Reshaping a nanobody against DNA ligase

The surface this nanobody covers on DNA ligase is largely acidic. It spans several loops, a short helical stretch and parts of nearby strands, with nonpolar side chains scattered among the aspartates and glutamates. Every structure here is modelled, and every change in binding is a computer's assessment of a predicted interface, with nothing measured.

Target sequence: MAKHDLREYRDKRRSSNTSEPMGDASASEPSGDASTTGKRGKAEEPVFVIQRHEATNLHFDFRLEIDGVLVSWAVPKGPSLDPSTKRLAHRTEDHPLDYADFEGRIGEGYGAGTVIVWDTGTFANATEIDGDSVSASQGLDDGHLVVDLHGEKLSGAFALTQTKLNGDPANWLLVKVDDSGADRRRKPTSTQNESVLSGRGNDDI

Starting nanobody: QVQLVESGGGLVQPGRSLRLSCAASGYTIRYSNLAWYRQAPGKQRELVASILGGRRINYADSVKGRFTISRDNGKNTVYLQMNSLKPEDTAVYYCNVGSGQYWGQGTQVTVSS

Predicted starting complex, target first:
Amino acid sequence: MAKHDLREYRDKRRSSNTSEPMGDASASEPSGDASTTGKRGKAEEPVFVIQRHEATNLHFDFRLEIDGVLVSWAVPKGPSLDPSTKRLAHRTEDHPLDYADFEGRIGEGYGAGTVIVWDTGTFANATEIDGDSVSASQGLDDGHLVVDLHGEKLSGAFALTQTKLNGDPANWLLVKVDDSGADRRRKPTSTQNESVLSGRGNDDI
Amino acid sequence: QVQLVESGGGLVQPGRSLRLSCAASGYTIRYSNLAWYRQAPGKQRELVASILGGRRINYADSVKGRFTISRDNGKNTVYLQMNSLKPEDTAVYYCNVGSGQYWGQGTQVTVSS
Repeated sequence: MAKHDLREYRDKRRSSNTSEPMGDASASEPSGDASTTGKRGKAEEPVFVIQRHEATNLHFDFRLEIDGVLVSWAVPKGPSLDPSTKRLAHRTEDHPLDYADFEGRIGEGYGAGTVIVWDTGTFANATEIDGDSVSASQGLDDGHLVVDLHGEKLSGAFALTQTKLNGDPANWLLVKVDDSGADRRRKPTSTQNESVLSGRGNDDI
Repeated sequence: QVQLVESGGGLVQPGRSLRLSCAASGYTIRYSNLAWYRQAPGKQRELVASILGGRRINYADSVKGRFTISRDNGKNTVYLQMNSLKPEDTAVYYCNVGSGQYWGQGTQVTVSS
């Protein structure tokens, strides 16, 4: 019944030269529980991370914690605050949760380059399909997600929608919802390129 | 520059408590993977407690129910509350942030009568 596993992540990184977390199975355990009827264990809000990856081609990795892993999209131009802009988002392999704060150089092989945490925080699922609220996991399966980001650089809702272009299920679009977090003029992917964790840019890694 | 400074270690009698602190500078812990490790003489360093993805808390079986990891984002500080200490808890304790990227210099905890 596992919907997500890290086999593809590990297979692509089988080389011994990566500095990336390998995501031991115990580190990918599901989020903590929310109890019903007024009881809460250690409630855990899901995280998002957007990593700026300077490789042969610059891109941003947009990642959401869903079902105990980081469901991931490569977004070559990064997120836009302009609701009229549609950004290509190519779904990639799921990543382990401990990848969410990874910064560093990937020296050779898959993904070589430098990585910083460009933005991070928590999110609330705001996905509706045909007027009904659905879980982020169900939205992912159905090809449509809306997530309300609470980040250091980004706030407000973003929609991820599968395009089915060329029959490729990995092709999605990332679009800013027109809410108080929208801004048609600011381009933070061009003007705010330091890590929210360390203050470093990719050239400082 | 990232610095992690552990404090709160010392010599205590079995059954007593200690609280370790790890103050971070140059690095924001609010969203980071955080951990405490320990290393006893002649042994490999072992995970004691962690907060992963900013939310998932794990403990080594040997400390469950006695130790509590926590953080104060306003002070940019990670804590380890250690209750009901045993001689087997004697070790140098290390703070770790960024999934192995940054380590403190360690603080000695000695549990002995």

Residues are numbered sequentially along each chain, without an antibody numbering scheme. Each candidate is made from the best design so far and compared with it. Swaps always refer to the binder.

The first candidate is S32Y in CDR1, where the serine only grazes target D101 and L197. Predicted binding is much weaker, and the model cannot place the variant reliably. A tyrosine ring may be too bulky for the space the serine occupies.

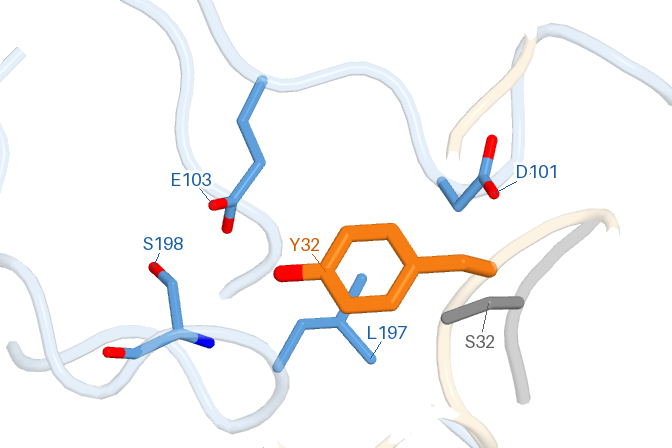
S32Y laid onto the earlier pose near target D101, E103, L197 and S198, with the old side chain gray, the new one orange and the target blue. Each close-up shows one of several predicted models, with close polar atoms joined by dashes; a bond that most other predictions lack is treated as absent in the text.

L52I alters a CDR2 leucine that brushes target A27. Predicted affinity is about level, so the leucine stays. The pose shifts, and the isoleucine rests against target L97 and D98. The two similarly sized nonpolar side chains appear to serve about equally well.

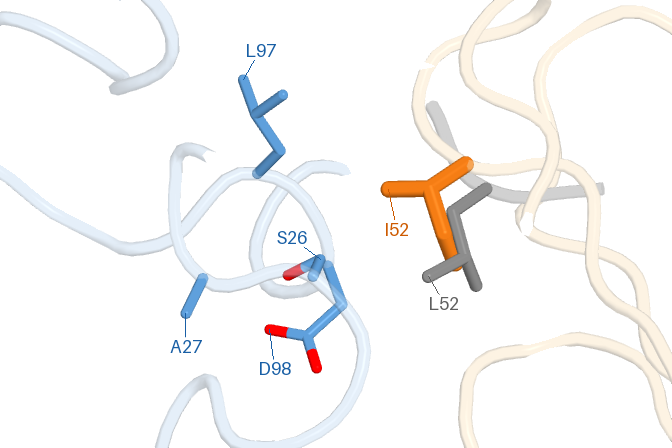
L52I with target S26, A27, L97 and D98.

Y27V replaces a CDR1 tyrosine that lies against target L197 and S198. The swap is predicted to weaken binding, and no dependable pose emerges. Valine is nonpolar but short, and probably cannot cover this loop as the ring does.

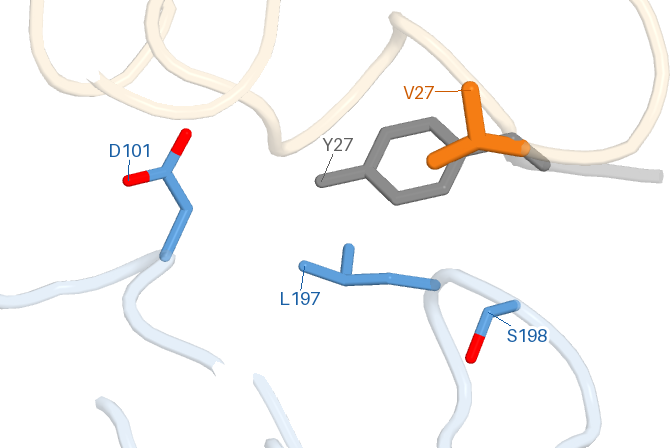
Y27V beside target D101, L197 and S198.

N58Q lengthens a CDR2 asparagine that has no lasting contact with the target. Predicted binding is essentially unchanged, and the swap is set aside. In a shifted pose the glutamine just reaches target E29, apparently too lightly to matter.

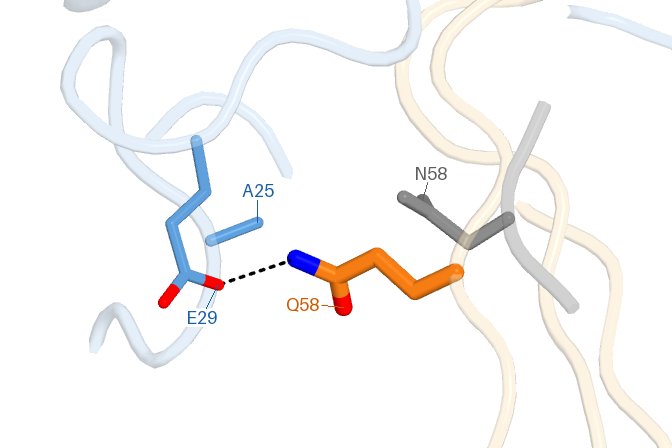
N58Q near target A25 and E29.

R55H changes a CDR2 arginine that forms a salt bridge with target E65, hydrogen bonds to the backbone of E44 and E45, and leans on E44 and P46. Predicted affinity holds roughly steady, and arginine is retained. The pose moves, with histidine touching target E44 and E65 and hydrogen bonding to the latter. A polar partner for E65 may suffice without a salt bridge.

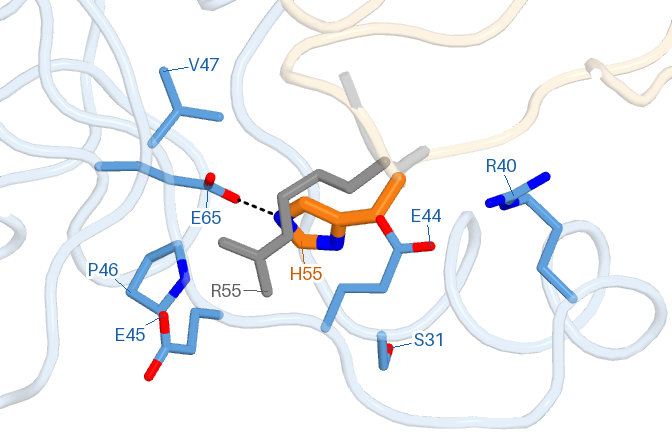
R55H among target E44, E45, P46, V47 and E65.

Next comes N33T+N58Y. Binder N33, in CDR1, sits against target D98 and D101, hydrogen bonding to the backbone of D98 and, through both side chain and backbone, to D101. Binder N58 has no steady partner. The pair is predicted to impair binding, and the pose becomes uncertain. A branched threonine could fit poorly beside the aspartates, but the new tyrosine could equally be responsible.

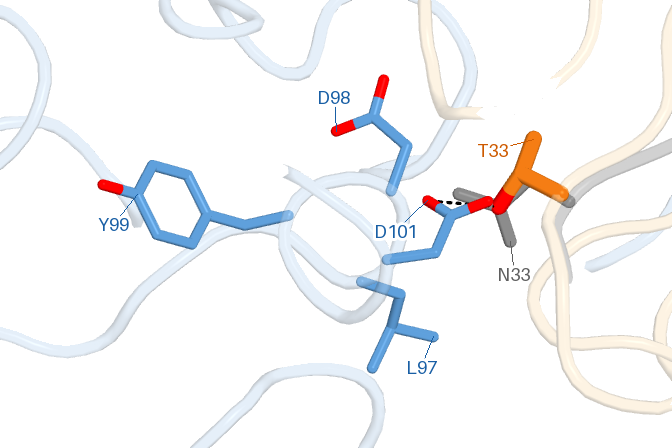
The N33T swap with target L97, D98, Y99 and D101.

Y102D replaces a CDR3 tyrosine that hydrogen bonds to target R200. Predicted affinity falls, and the model finds no convincing placement. Aspartate can pair with arginine in principle, but it is much shorter than tyrosine and may simply bring negative charge toward an acidic surface.

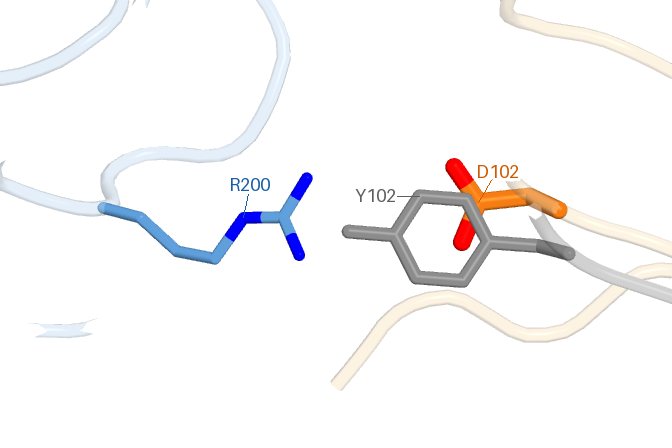
Y102D and target R200.

I57V+G98S combines two small changes. Binder I57, in CDR2, makes no consistent contact, while binder G98, in CDR3, skims target D101. Predicted binding is weaker, with no trustworthy pose. The sparse contacts do not explain this, and neither swap can be singled out.

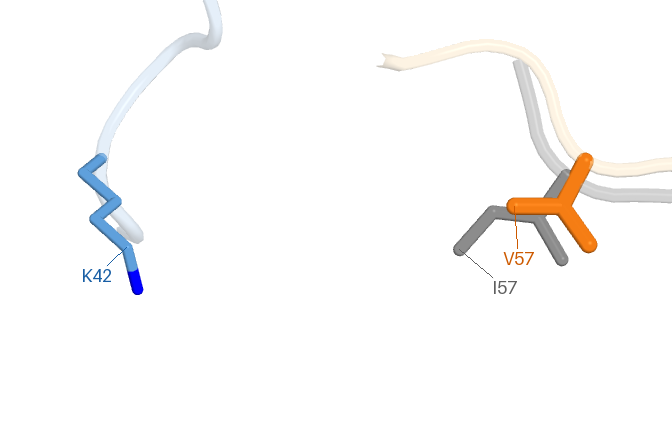
The I57V swap near target K42.

R55K+Q101K puts lysine in two loops. Binder R55 engages target E44, E45, P46 and E65, while binder Q101, in CDR3, hydrogen bonds to the backbone of target D101 and touches E103. Predicted affinity falls sharply, and the variant has no reliable pose. Although the two effects cannot be separated, added positive charge evidently does not guarantee a better modelled fit to this acidic site.

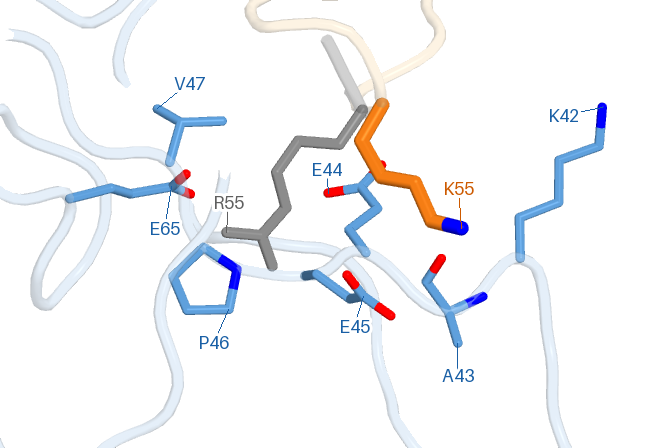
The R55K swap laid onto the earlier pose, with target E44, E45, P46, V47 and E65.

R55L makes a single change at the arginine that pairs with target E65 and the E44 and E45 backbone. It is predicted to weaken binding, leaving the placement in doubt. Leucine's side chain cannot hydrogen bond. Since histidine is tolerated, the likely need here is a well-placed donor.

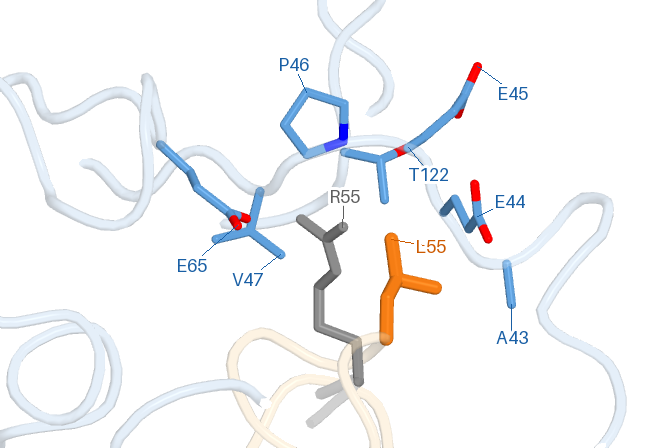
R55L with target E44, E45, P46, V47 and E65.

G26K+R56Y alters a CDR1 glycine in light contact with target L197 and S198, and a CDR2 arginine resting on target P30 and L97. Predicted binding is much stronger, and this becomes the best design so far. The lysine still only brushes the same residues. The tyrosine spreads across target A27, S28, E29, P30, E65, G68 and L97, and hydrogen bonds to E65. As the pose shifts, binder L52 meets target L97, while binder R55 gains contact with target P30 and a backbone hydrogen bond with target S31. The contacts suggest tyrosine as the main contributor, though this pair alone cannot establish that.

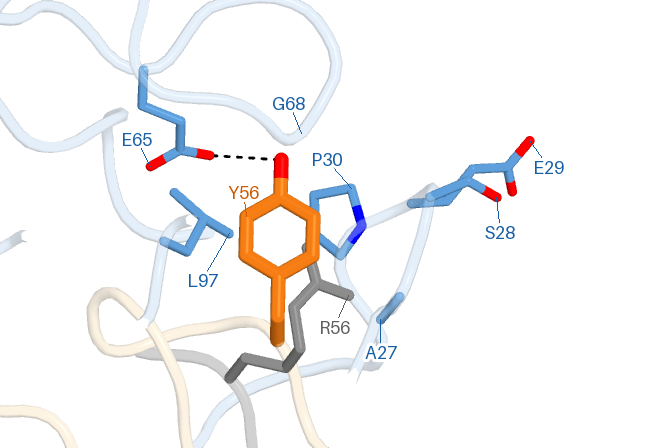
The R56Y swap among target A27, S28, E29, P30, E65, G68 and L97.

S99G removes a CDR3 side chain that touches target D98 and hydrogen bonds to its backbone and to D101. Predicted affinity drops. Glycine keeps only a faint contact with target D101, so the missing hydroxyl is the likely cause, perhaps along with a looser loop.

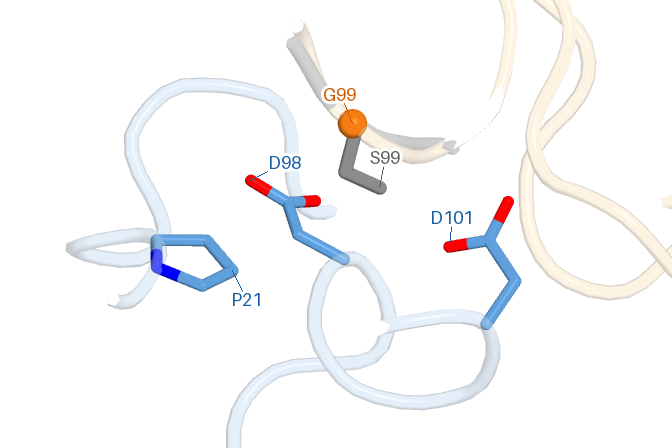
S99G with target P21, D98 and D101.

G53V adds a side chain in CDR2, where glycine lies just within reach of target V47 and E65. The swap is predicted to improve binding and is carried forward. Valine nestles against target V47 and L97, plausibly filling a gap between two nonpolar side chains. Nearby, binder R55 settles against target E65, and binder I57 against target S31.

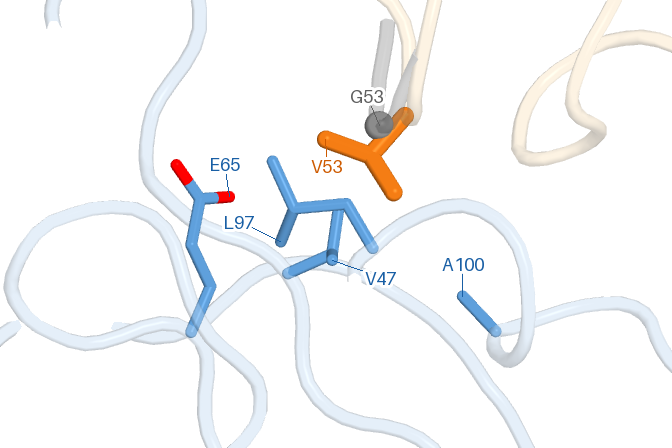
G53V with target V47, E65, L97 and A100.

N33R replaces the asparagine that now hydrogen bonds to the backbone of target L97 and D98, as well as holding D101 through side chain and backbone. Predicted binding is about the same, so the swap is not kept. Only the bond from the binder's backbone to target D101 remains, and binder Q101 loses touch with target E103. Arginine forms no salt bridge, and the asparagine's side-chain bonds seem dispensable.

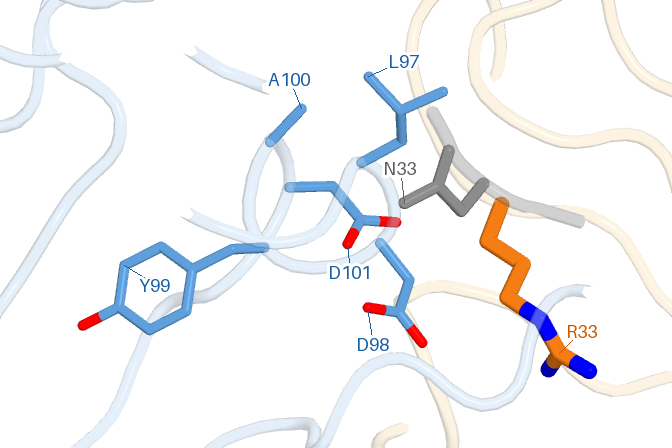
N33R beside target L97, D98, A100 and D101.

Y56R restores the original arginine, replacing the tyrosine that covers target A27, E29, P30, E65, G68 and L97 and hydrogen bonds to E65. Predicted affinity falls steeply. Arginine touches only target L97. Binder L52 loses target L97 and D98, and binder N33 loses its bond to the L97 backbone. New contacts from binder T28 to target L197 and binder V53 to target A100 do not compensate. With binder K26 still present, this isolates the tyrosine's value, which probably lies in its broad ring and its hydroxyl.

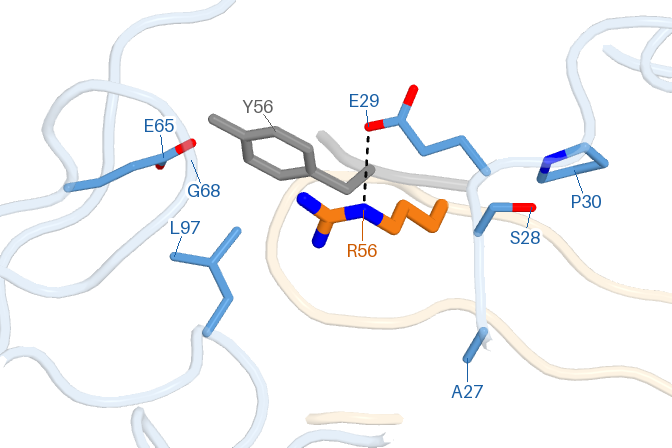
Y56R with target A27, E29, P30, E65, G68 and L97.

S32E+V53I changes the serine now resting on target D101 and the valine against target V47 and L97. The pair is predicted to impair binding severely, and no pose is dependable. Glutamate may be repelled by target D101 or, as suspected for tyrosine, be too large. Isoleucine may also overfill its gap, so the cause remains open.

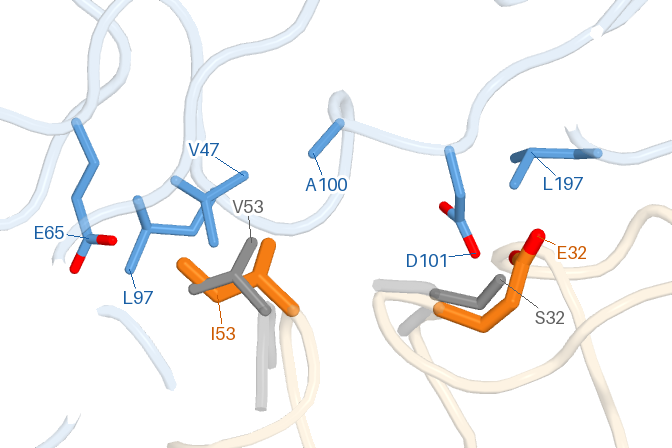
S32E+V53I with target V47, E65, L97, A100, D101 and L197.

Y27V+Y56S replaces two tyrosines, one against target L197 and S198, the other spanning target A27, E29, P30, E65, G68 and L97. Predicted binding is far weaker, and the model cannot settle on a placement. This agrees with the separate losses on removing each ring, although serine's own share is unknown.

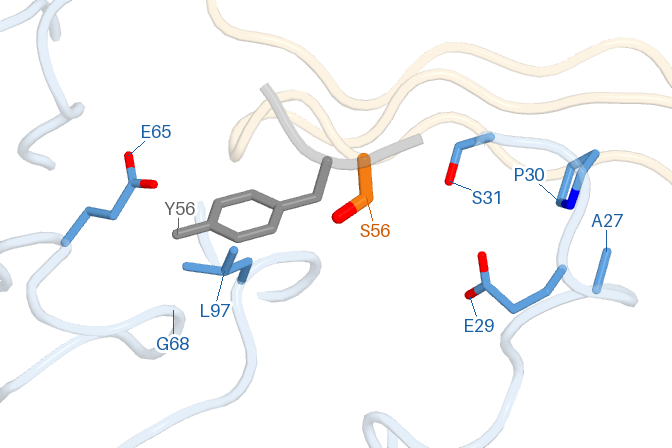
The Y56S swap with target A27, E29, P30, E65, G68 and L97.

N33S shortens the asparagine that hydrogen bonds to target D101 and the backbone of L97 and D98. Predicted affinity rises, and the swap is kept. Serine retains only the bond from its backbone to target D101. Binder I57 also loses contact with target S31, and binder R71 loses a backbone hydrogen bond with target T36. These contacts do not explain the gain. A small, unbranched side chain may let the loop sit more comfortably, though arginine's neutral result shows that size is not the whole story.

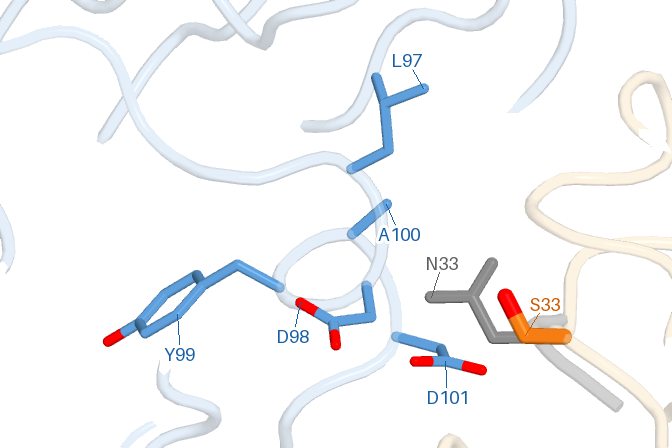
N33S with target L97, D98, A100 and D101.

The best design overall carries G26K+N33S+G53V+R56Y. Its predicted binding is much stronger than that of the starting nanobody, and its interface is modelled with confidence.

Final nanobody: QVQLVESGGGLVQPGRSLRLSCAASKYTIRYSSLAWYRQAPGKQRELVASILVGRYINYADSVKGRFTISRDNGKNTVYLQMNSLKPEDTAVYYCNVGSGQYWGQGTQVTVSS

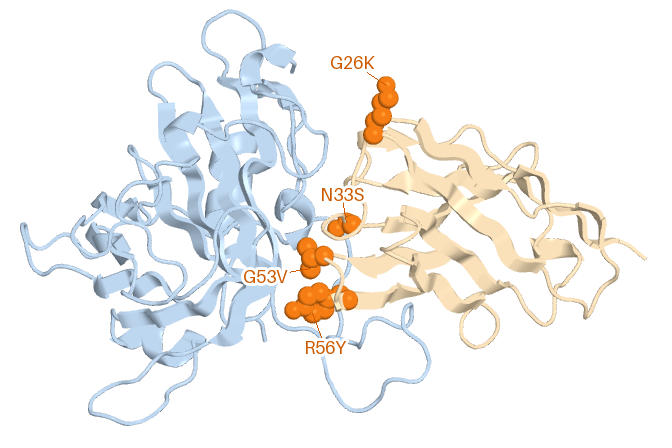
The final complex, with the target pale blue, the binder pale orange and the side chains that differ from the start as orange spheres.

The predictions favor a binder that fills the patch around target P30, V47, E65 and L97 with CDR2. That means tyrosine at binder 56, covering the loop and hydrogen bonding to E65, and a compact nonpolar valine at 53. Leucine suits binder 52, where isoleucine is comparable in the starting design. Binder 55 appears to need a donor for the acidic patch at target E44, E45 and E65, with arginine or, in the starting design, histidine preferred to leucine. Lysine at binder 26 has no demonstrated benefit of its own.

Around target D98 and D101, the predictions favor small polar residues, with serine at binder 32, 33 and 99, and glutamine retained at binder 101. Tyrosine is preferred at binder 27, against target L197 and S198, and at binder 102, reaching target R200. Binder T28, which holds target L197, and binder Y31, against target T120, G121 and E152, also carry the modelled interface but remain untested.

The changes to avoid, by these predictions, are shrinking the tyrosines at binder 27, 56 and 102, adding bulk at 32, and stripping the hydroxyl from 99. Both candidates that introduce an acidic residue have weaker predicted binding, yet positive charge alone is no remedy. On this acidic surface, the model favors close fit and well-placed hydrogen bonds over simple charge matching.